The target is a SnoaL-like domain-containing protein from Pseudomonas: MLIADKIALQELNYLYAQYIDFHQVDEWVALFSEDAVLDERPLGFGVHEGRVAIRAYAEMLAASVLHAAHLVPNILVAGVGSDEATGSVLALVEAVTRDQCRMRYQISYEDSYVRQDGEWLFRKRVVRSTVPPEIMRAGSIC
The starting antibody, heavy-chain variable domain and then light-chain: VH: EVQLQQSGPELVKPGASVKISCKTSGYTSLNYKIYWVKQSLGKSLEWIGGNLVIFNYPTYKQFFKGKATLTVDKSSSTAYMELRSLTSEDSAVYYCARFKHWQDDQEYFWGQGTSVTVSS VL: DIVMTQSQKFMSTSVGDRVSVTCKSSQNVRDILAWYQQKPGQSPKALIYSASNRHSGVPDHFTGSGSGTDFTLTISNVQSADLAEYFCQQEYTSVWTFGGGTKLEIK

Co-folded model of the target and the binder:
Amino acid sequence: MLIADKIALQELNYLYAQYIDFHQVDEWVALFSEDAVLDERPLGFGVHEGRVAIRAYAEMLAASVLHAAHLVPNILVAGVGSDEATGSVLALVEAVTRDQCRMRYQISYEDSYVRQDGEWLFRKRVVRSTVPPEIMRAGSIC
Amino acid sequence: EVQLQQSGPELVKPGASVKISCKTSGYTSLNYKIYWVKQSLGKSLEWIGGNLVIFNYPTYKQFFKGKATLTVDKSSSTAYMELRSLTSEDSAVYYCARFKHWQDDQEYFWGQGTSVTVSS
Amino acid sequence: DIVMTQSQKFMSTSVGDRVSVTCKSSQNVRDILAWYQQKPGQSPKALIYSASNRHSGVPDHFTGSGSGTDFTLTISNVQSADLAEYFCQQEYTSVWTFGGGTKLEIK
């Protein structure tokens, strides 16, 4: 795997966090291949197949989440071929919903990536919570 | 420990609407999705859709878009399914169910079912 | 949609026998396959997840096996309480689909 590919895959992961946190839906969806799968069943949030479903999910997050931070400190990627790669990625996620639920997750991502037209994209991202999520509300039951 | 209690049987006229409730009791976080399943007499189970509870975010199988409306009241831990424009083909038992994929230990809980009978 | 086929609609067996319920998917679903038991007048009860893992409280005479497209639920030492219908379900895609069911009759 070329160093340039490792840097590009690291950047892809940072853009994932940046775009979803700042509600940049168009840019976030563009990080996924047309047939991509965002599998959040290990997190308890179901699965989203293809860009149409992934966009609908991102739009729901933008409408429901006041603020989020995905901190992605650990990104380990490996080539499978010239246009394919896998990743094992850790994240810490804090968010607050517009109805004031505060959420905290310790996340493990298991990824496959594909390079199309010179760009690396998410083909599949499996999202796991590594510890029980913390969900709390200031002054109200969440 | 976690239990799903559904509302009672419904006998309704064609063209009417019905709203089925599914109350979660026992300790649970909001970090899960409630699923809804239809079972017509003597037939297999048919997936309707689900609602991601913490966001009250519904998803539907295409066939059920426009037929079913899924909502959640987070304060009462109660999920709802409204079925509209009822016909005899909507007569079935409807189940709510949940599971979570926490550390690969999947927990599956089903409500007791709600019978809906559509008759003139 | 992924079609789940249970070719045997009815199976007749005796207490103490070993019976196998089969399920075939129209596409590779890896091991993301569940088995359910439904007794007359009751809601479905989950038996097996991820093709081979028993849910808590499920008797160990239920065994799941298979991967890809071909799956089997084996009931060893059949009990009278095993009179039920058995369904497979794939959870591989966002659109869950269920097998048509296999009714087990105890003689």
Residues are numbered sequentially along each chain. Every structure and every verdict on binding below was computed by a model, and nothing was measured in the laboratory.

## Round 1: heavy-chain His101Gln and Tyr108Thr

The first round combined two CDR-H3 mutations, heavy-chain His101Gln and Tyr108Thr. The pair is expected to be a much weaker binder than the starting antibody, which remained the running best. His101 had only grazed target Arg41, Pro42 and Leu43, and Tyr108 had no steady contact. The model could not settle on a placement for either new side chain, so the contacts do not explain the size of the drop.

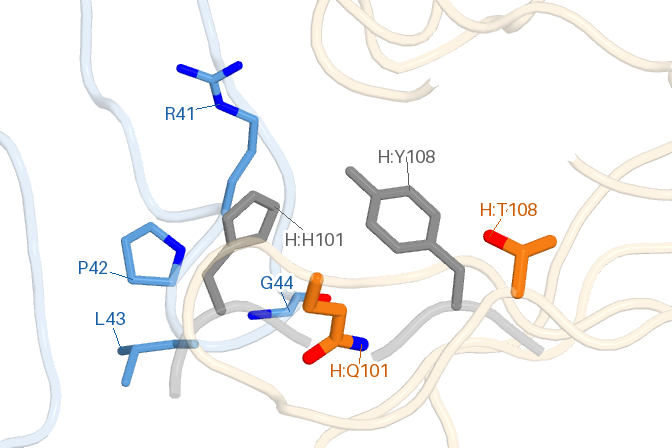
Heavy-chain His101Gln and Tyr108Thr near target Arg41, Pro42, Leu43 and Gly44, with old side chains in gray, new ones in orange and target residues in blue. These views use one predicted model apiece and draw its polar contacts as dashes; the text follows the consensus of the predictions, so the two can differ.

## Round 2: heavy-chain Leu52Ile and light-chain Ser94Lys

Heavy-chain Leu52Ile, in CDR-H2, was joined by light-chain Ser94Lys, in CDR-L3. Predicted affinity was lower than for the running best, and neither mutation was kept. Leu52 had rested against target Phe45, while the backbone of Ser94 had hydrogen-bonded to target Glu49. Isoleucine is as greasy as leucine, and lysine's charge is opposite to that of Glu49, so simple chemistry does not account for the loss. The variant's pose was also uncertain.

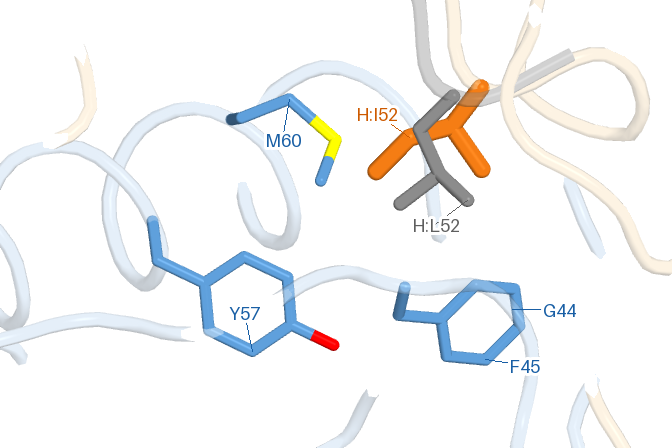
Heavy-chain Leu52Ile beside target Gly44, Phe45, Tyr57 and Met60.

## Round 3: heavy-chain Asn31Tyr and light-chain Arg30Lys

This round paired heavy-chain Asn31Tyr, in CDR-H1, with light-chain Arg30Lys, in CDR-L1. The calculation strongly disfavored the combination, and the running best stood. The Asn31 side chain had hydrogen-bonded to the backbone of target Leu43 and to Tyr105, while touching Phe45, Pro133 and Ile135. Tyrosine is much larger, which may have disturbed that crowded spot. Arg30 had sat near target Lys124, a like charge that lysine would not remove. Neither replacement was placed reliably.

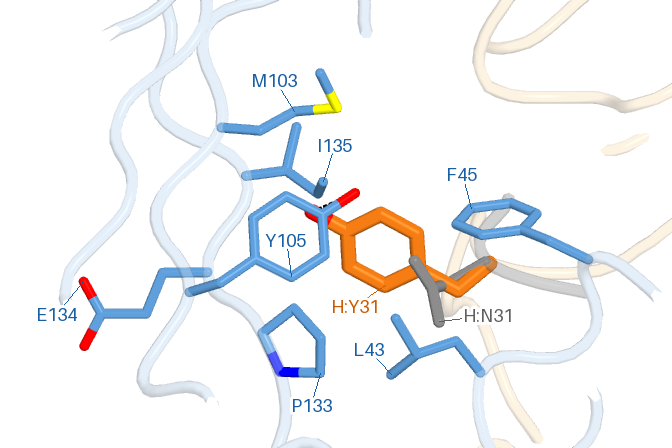
Heavy-chain Asn31Tyr among target Leu43, Phe45, Met103, Tyr105, Pro133, Glu134 and Ile135.

## Round 4: heavy-chain Ser29Tyr and light-chain Ser94Ile

Next came heavy-chain Ser29Tyr, in CDR-H1, together with light-chain Ser94Ile, in CDR-L3. Predicted binding was greatly reduced, so both were dropped. Ser29 had made only slight contact with target Ile135, and the Ser94 backbone had hydrogen-bonded to Glu49. Both mutations replaced a small polar side chain with a bulkier one, which may have fitted poorly, though the model offered no dependable pose to confirm it.

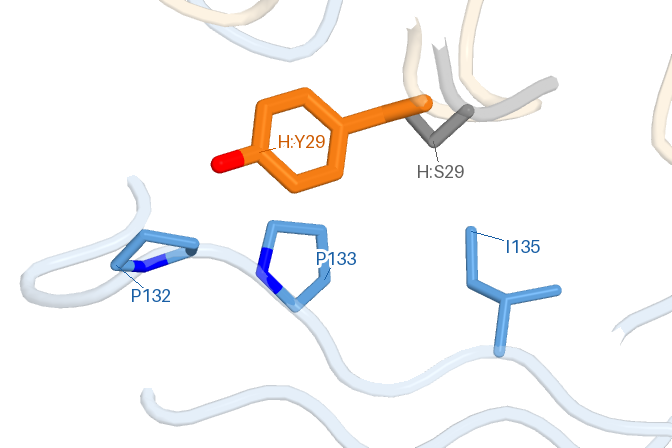
Heavy-chain Ser29Tyr near target Pro132, Pro133 and Ile135.

## Round 5: heavy-chain Leu30Tyr and light-chain Thr93Leu

Heavy-chain Leu30Tyr, in CDR-H1, was tried with light-chain Thr93Leu, in CDR-L3. The double mutant is expected to be a far weaker binder than the running best, which did not change. Leu30 had lain against target Cys142, and Thr93 against Glu49. Leucine at position 93 would offer a nonpolar surface to a charged residue, a plausible handicap. With no trustworthy placement, the share of each mutation stays unknown.

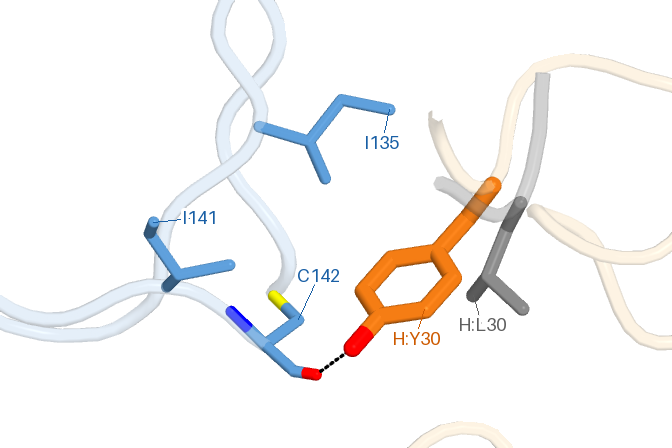
Heavy-chain Leu30Tyr beside target Ile135, Ile141 and Cys142.

## Round 6: heavy-chain Ser29Val and light-chain Ser94Lys

Two positions returned in a new pairing: heavy-chain Ser29Val and light-chain Ser94Lys. Predicted affinity decreased sharply, and the running best was retained. Valine is smaller than the tyrosine tried earlier at position 29, but it is still bulkier and greasier than serine, so this spot by Ile135 may not welcome added nonpolar bulk. Lysine at position 94 had also been part of a disfavored pair before. Again the modelled contacts were too uncertain to divide the blame.

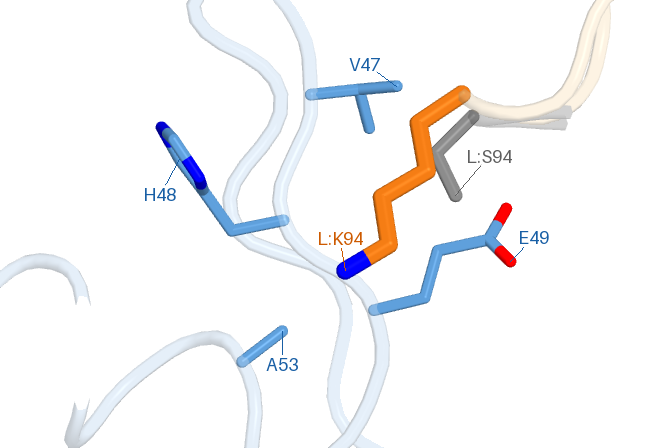
Light-chain Ser94Lys, laid onto the earlier design's pose, near target Val47, His48, Glu49 and Ala53.

## Round 7: heavy-chain Tyr57Ile and Asp104Gly

Both mutations were in the heavy-chain: Tyr57Ile in CDR-H2 and Asp104Gly in CDR-H3. The calculation disfavored them by a wide margin, and neither was carried forward. Tyr57 had rested on target Met60, and Asp104 had formed a salt bridge with Arg128. Glycine has no charged side chain with which to make that bridge, which may have contributed. Isoleucine, meanwhile, gave up an aromatic ring, and no firm pose emerged.

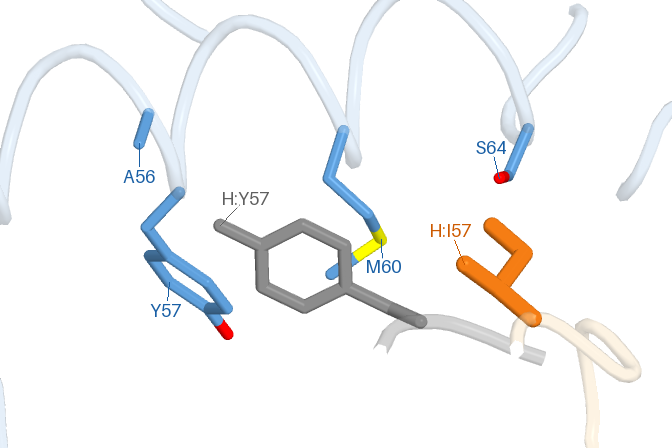
Heavy-chain Tyr57Ile near target Ala56, Tyr57, Met60 and Ser64.

## Round 8: heavy-chain Pro58Ala and light-chain Glu91Gln

Heavy-chain Pro58Ala, in CDR-H2, was combined with light-chain Glu91Gln, in CDR-L3. Predicted binding was improved, and both mutations entered the running best. Position 58 had no steady target contact before or after. At position 91, the backbone hydrogen bond to target Arg41 persisted. Elsewhere, the backbone of heavy-chain Trp102 gained a hydrogen bond with the backbone of Gly44, while Asp104 lost its salt bridge with Arg128. These mixed changes do not clearly explain the gain, or show which mutation mattered.

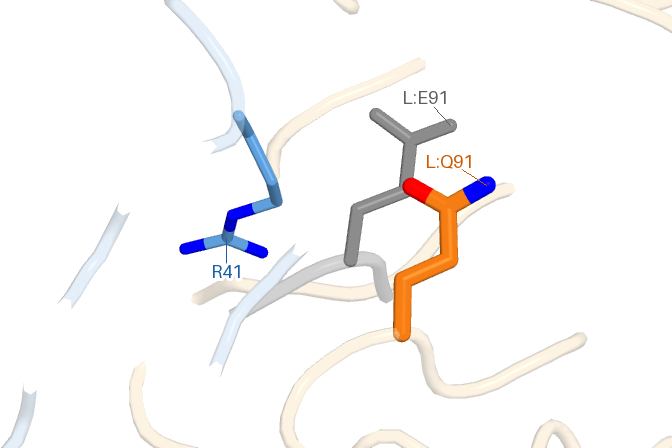
Light-chain Glu91Gln beside target Arg41.

## Round 9: heavy-chain Leu52Val and light-chain Ser94Thr

Starting from the updated antibody, this round tested heavy-chain Leu52Val and light-chain Ser94Thr. The pair is expected to be a weaker binder, so the running best kept Leu52 and Ser94. Valine still touched target Phe45, but its shorter side chain may have filled the space less well. Threonine lost the slight contact Ser94 had made with Val47 and Glu49. Light-chain Tyr92 gained a hydrogen bond to Glu49, but heavy-chain Trp102 lost its backbone bond with Gly44.

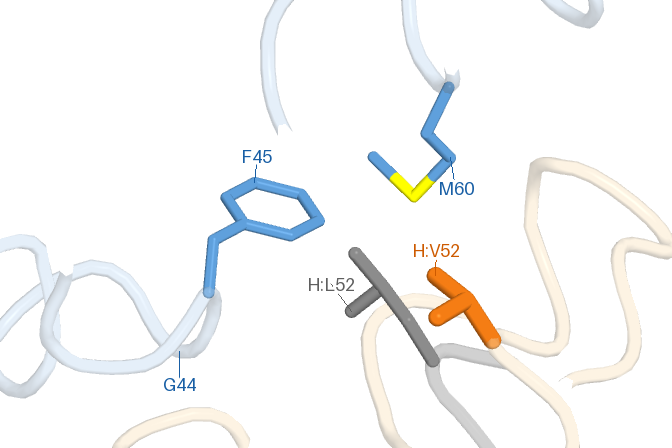
Heavy-chain Leu52Val beside target Gly44, Phe45 and Met60.

## Round 10: heavy-chain Asn31Met and Trp102Phe

Heavy-chain Asn31Met, in CDR-H1, and Trp102Phe, in CDR-H3, were introduced together. Predicted affinity was lower, and neither was adopted. Asn31 had hydrogen-bonded to the Leu43 backbone and to Tyr105. Methionine, whose side chain is poorly suited to such bonds, offered only nonpolar contacts with Phe45, Tyr105, Pro133 and Ile135. Trp102 lost hydrogen bonds to Gly44 and the Ser129 backbone, and its smaller replacement touched only Leu43 and Pro133.

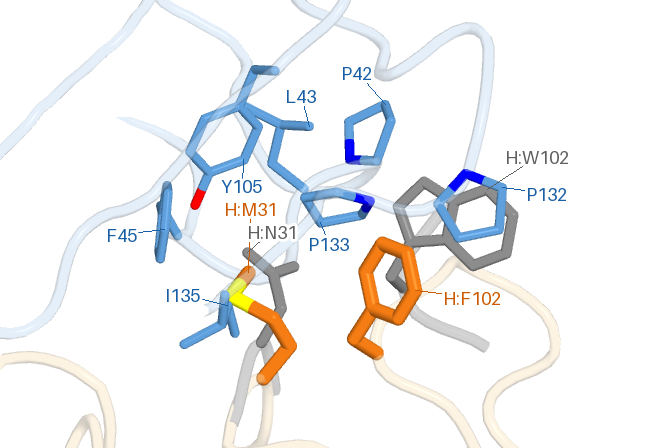
Heavy-chain Trp102Phe and Asn31Met among target Pro42, Leu43, Phe45, Tyr105, Pro132, Pro133 and Ile135.

## Round 11: heavy-chain Trp102Phe and Gln103Asn

Heavy-chain Trp102Phe reappeared, now with its CDR-H3 neighbor Gln103Asn. Predicted binding was much reduced, leaving the running best as it was. Phe102 kept contact with target Ser129, Val131, Pro132 and Pro133, but both hydrogen bonds made by Trp102 were gone. Asn103 did gain bonds to the backbones of Pro42 and Ser129. Those gains evidently did not compensate in the model, perhaps because phenylalanine's ring is smaller and cannot hydrogen-bond as tryptophan's can.

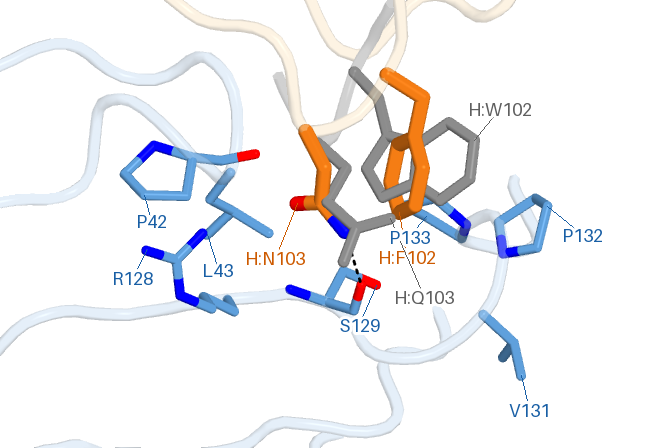
Heavy-chain Trp102Phe and Gln103Asn near target Pro42, Leu43, Arg128, Ser129, Val131, Pro132 and Pro133.

## Round 12: heavy-chain Leu30Arg and light-chain Ser94Ala

Heavy-chain Leu30Arg, in CDR-H1, was paired with light-chain Ser94Ala, in CDR-L3. The calculation disfavored this variant heavily, and it was set aside. Leu30 had covered target Cys142; arginine would put a charge where a greasy side chain had been, a likely drawback. Ser94 had only brushed Val47 and Glu49. The model found no reliable arrangement for either replacement.

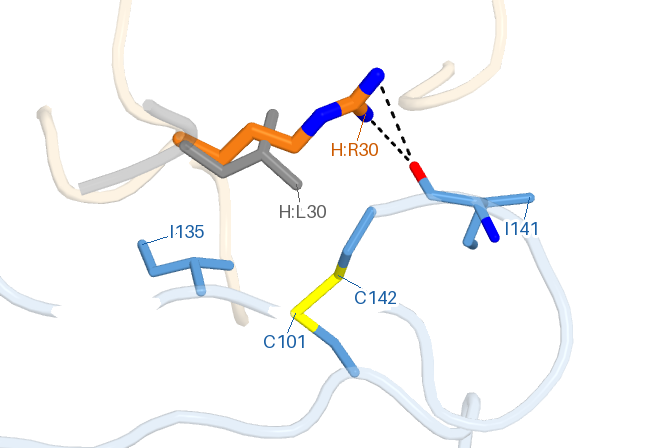
Heavy-chain Leu30Arg near target Cys101, Ile135, Ile141 and Cys142.

## Round 13: heavy-chain Asp105Phe and light-chain Ile32Asp

Heavy-chain Asp105Phe, in CDR-H3, met light-chain Ile32Asp, in CDR-L1. Predicted affinity fell a long way, and the running best was unchanged. Both original residues had lightly touched target Arg41. Phenylalanine removed a negative charge near that arginine, which may have hurt, even though Ile32Asp added one nearby. The uncertain pose leaves the balance between them unresolved.

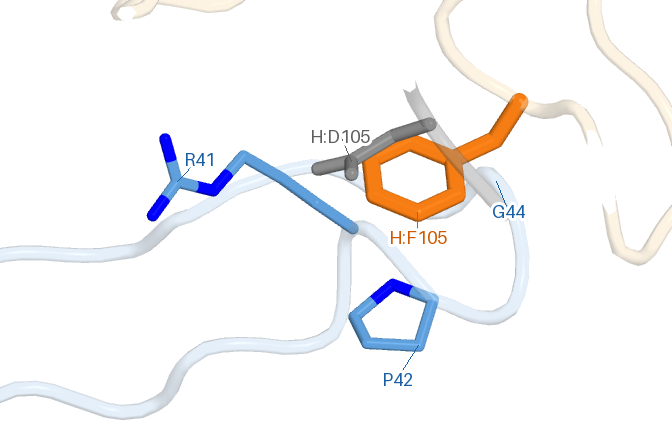
Heavy-chain Asp105Phe beside target Arg41, Pro42 and Gly44.

## Round 14: heavy-chain Lys100Glu and His101Gln

Two adjacent CDR-H3 residues changed: heavy-chain Lys100Glu and His101Gln. The variant is expected to be a much stronger binder, and both mutations joined the running best. Position 100 had no steady contact before or after, but Gln101 now lay against target Arg41. Nearby, Gln103 gained a backbone bond with Pro42, Asp104 regained its salt bridge with Arg128, and light-chain Arg30 formed one with Glu49. These opposite-charge pairings may underlie much of the gain, despite some lost contacts around Asn31 and Phe55. The two mutations cannot be credited separately.

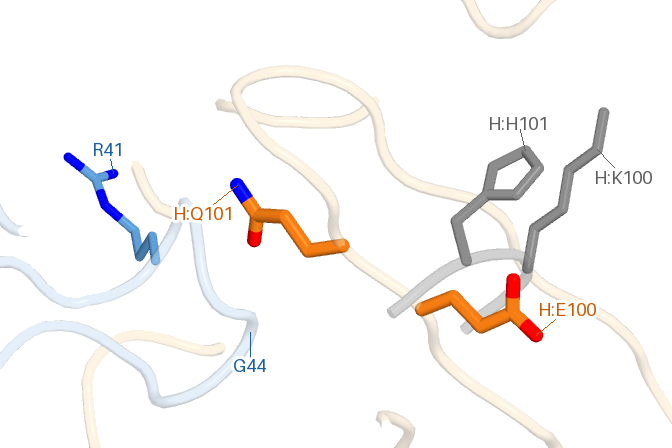
Heavy-chain His101Gln and Lys100Glu near target Arg41 and Gly44, with the old binder laid onto the new pose.

## Round 15: heavy-chain Tyr108Val and light-chain Ile32Val

Heavy-chain Tyr108Val, in CDR-H3, was tested with light-chain Ile32Val, in CDR-L1. Predicted binding was essentially unchanged, so the mutations were not carried forward. Position 108 lacked a steady target contact with either residue. Val32 touched target Arg41 and Val47 more lightly than Ile32 had, as its shorter side chain might suggest, with little predicted consequence.

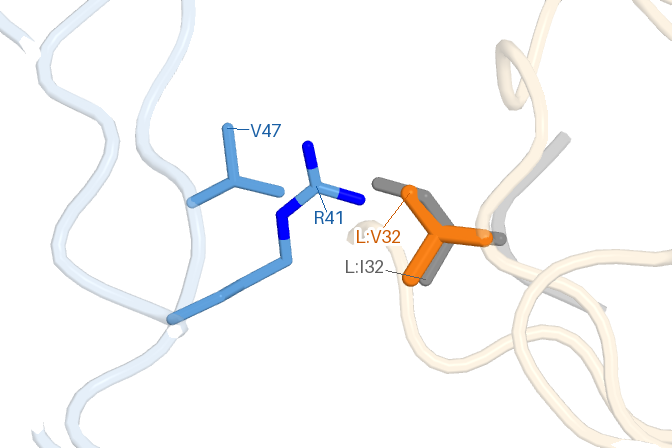
Light-chain Ile32Val beside target Arg41 and Val47.

## The final design

The overall best was the round 14 antibody, carrying heavy-chain Pro58Ala, Lys100Glu and His101Gln and light-chain Glu91Gln. It is expected to be a much stronger binder than the starting antibody.

Final antibody, heavy-chain and then light-chain: VH: EVQLQQSGPELVKPGASVKISCKTSGYTSLNYKIYWVKQSLGKSLEWIGGNLVIFNYATYKQFFKGKATLTVDKSSSTAYMELRSLTSEDSAVYYCARFEQWQDDQEYFWGQGTSVTVSS VL: DIVMTQSQKFMSTSVGDRVSVTCKSSQNVRDILAWYQQKPGQSPKALIYSASNRHSGVPDHFTGSGSGTDFTLTISNVQSADLAEYFCQQQYTSVWTFGGGTKLEIK

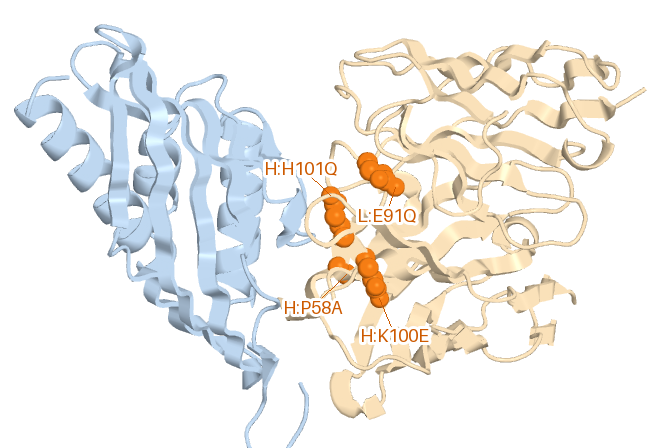
The whole final complex, with the target in pale blue, the binder in pale orange and the side chains that differ from the start as orange spheres.

## What this target wants from a binder

The predictions favor a greasy heavy-chain CDR-H2 surface against target Phe45 and Met60: Leu52, Ile54, Phe55 and Tyr57. Isoleucine and valine at 52, and isoleucine at 57, appeared only in disfavored pairs; 54 and 55 were never varied. In CDR-H1, they favor nonpolar Leu30 by Cys142 and a compact, hydrogen-bonding Asn31 by Leu43.

In CDR-H3, Trp102 suits the Ser129 to Pro133 stretch, and phenylalanine there was disfavored in both pairings. Acidic Asp104 can pair with Arg128, although round 8 improved without that bridge. Gln101 was favored beside Glu100 but not beside Thr108, so its value may depend on context.

On the light-chain, Arg30 and Tyr92 can engage Glu49, and a nonpolar residue at 32 suits Arg41 and Val47. The predictions advise against bulk at heavy-chain Ser29, charge at Leu30 and changes at light-chain Ser94, though each was tested only alongside another mutation.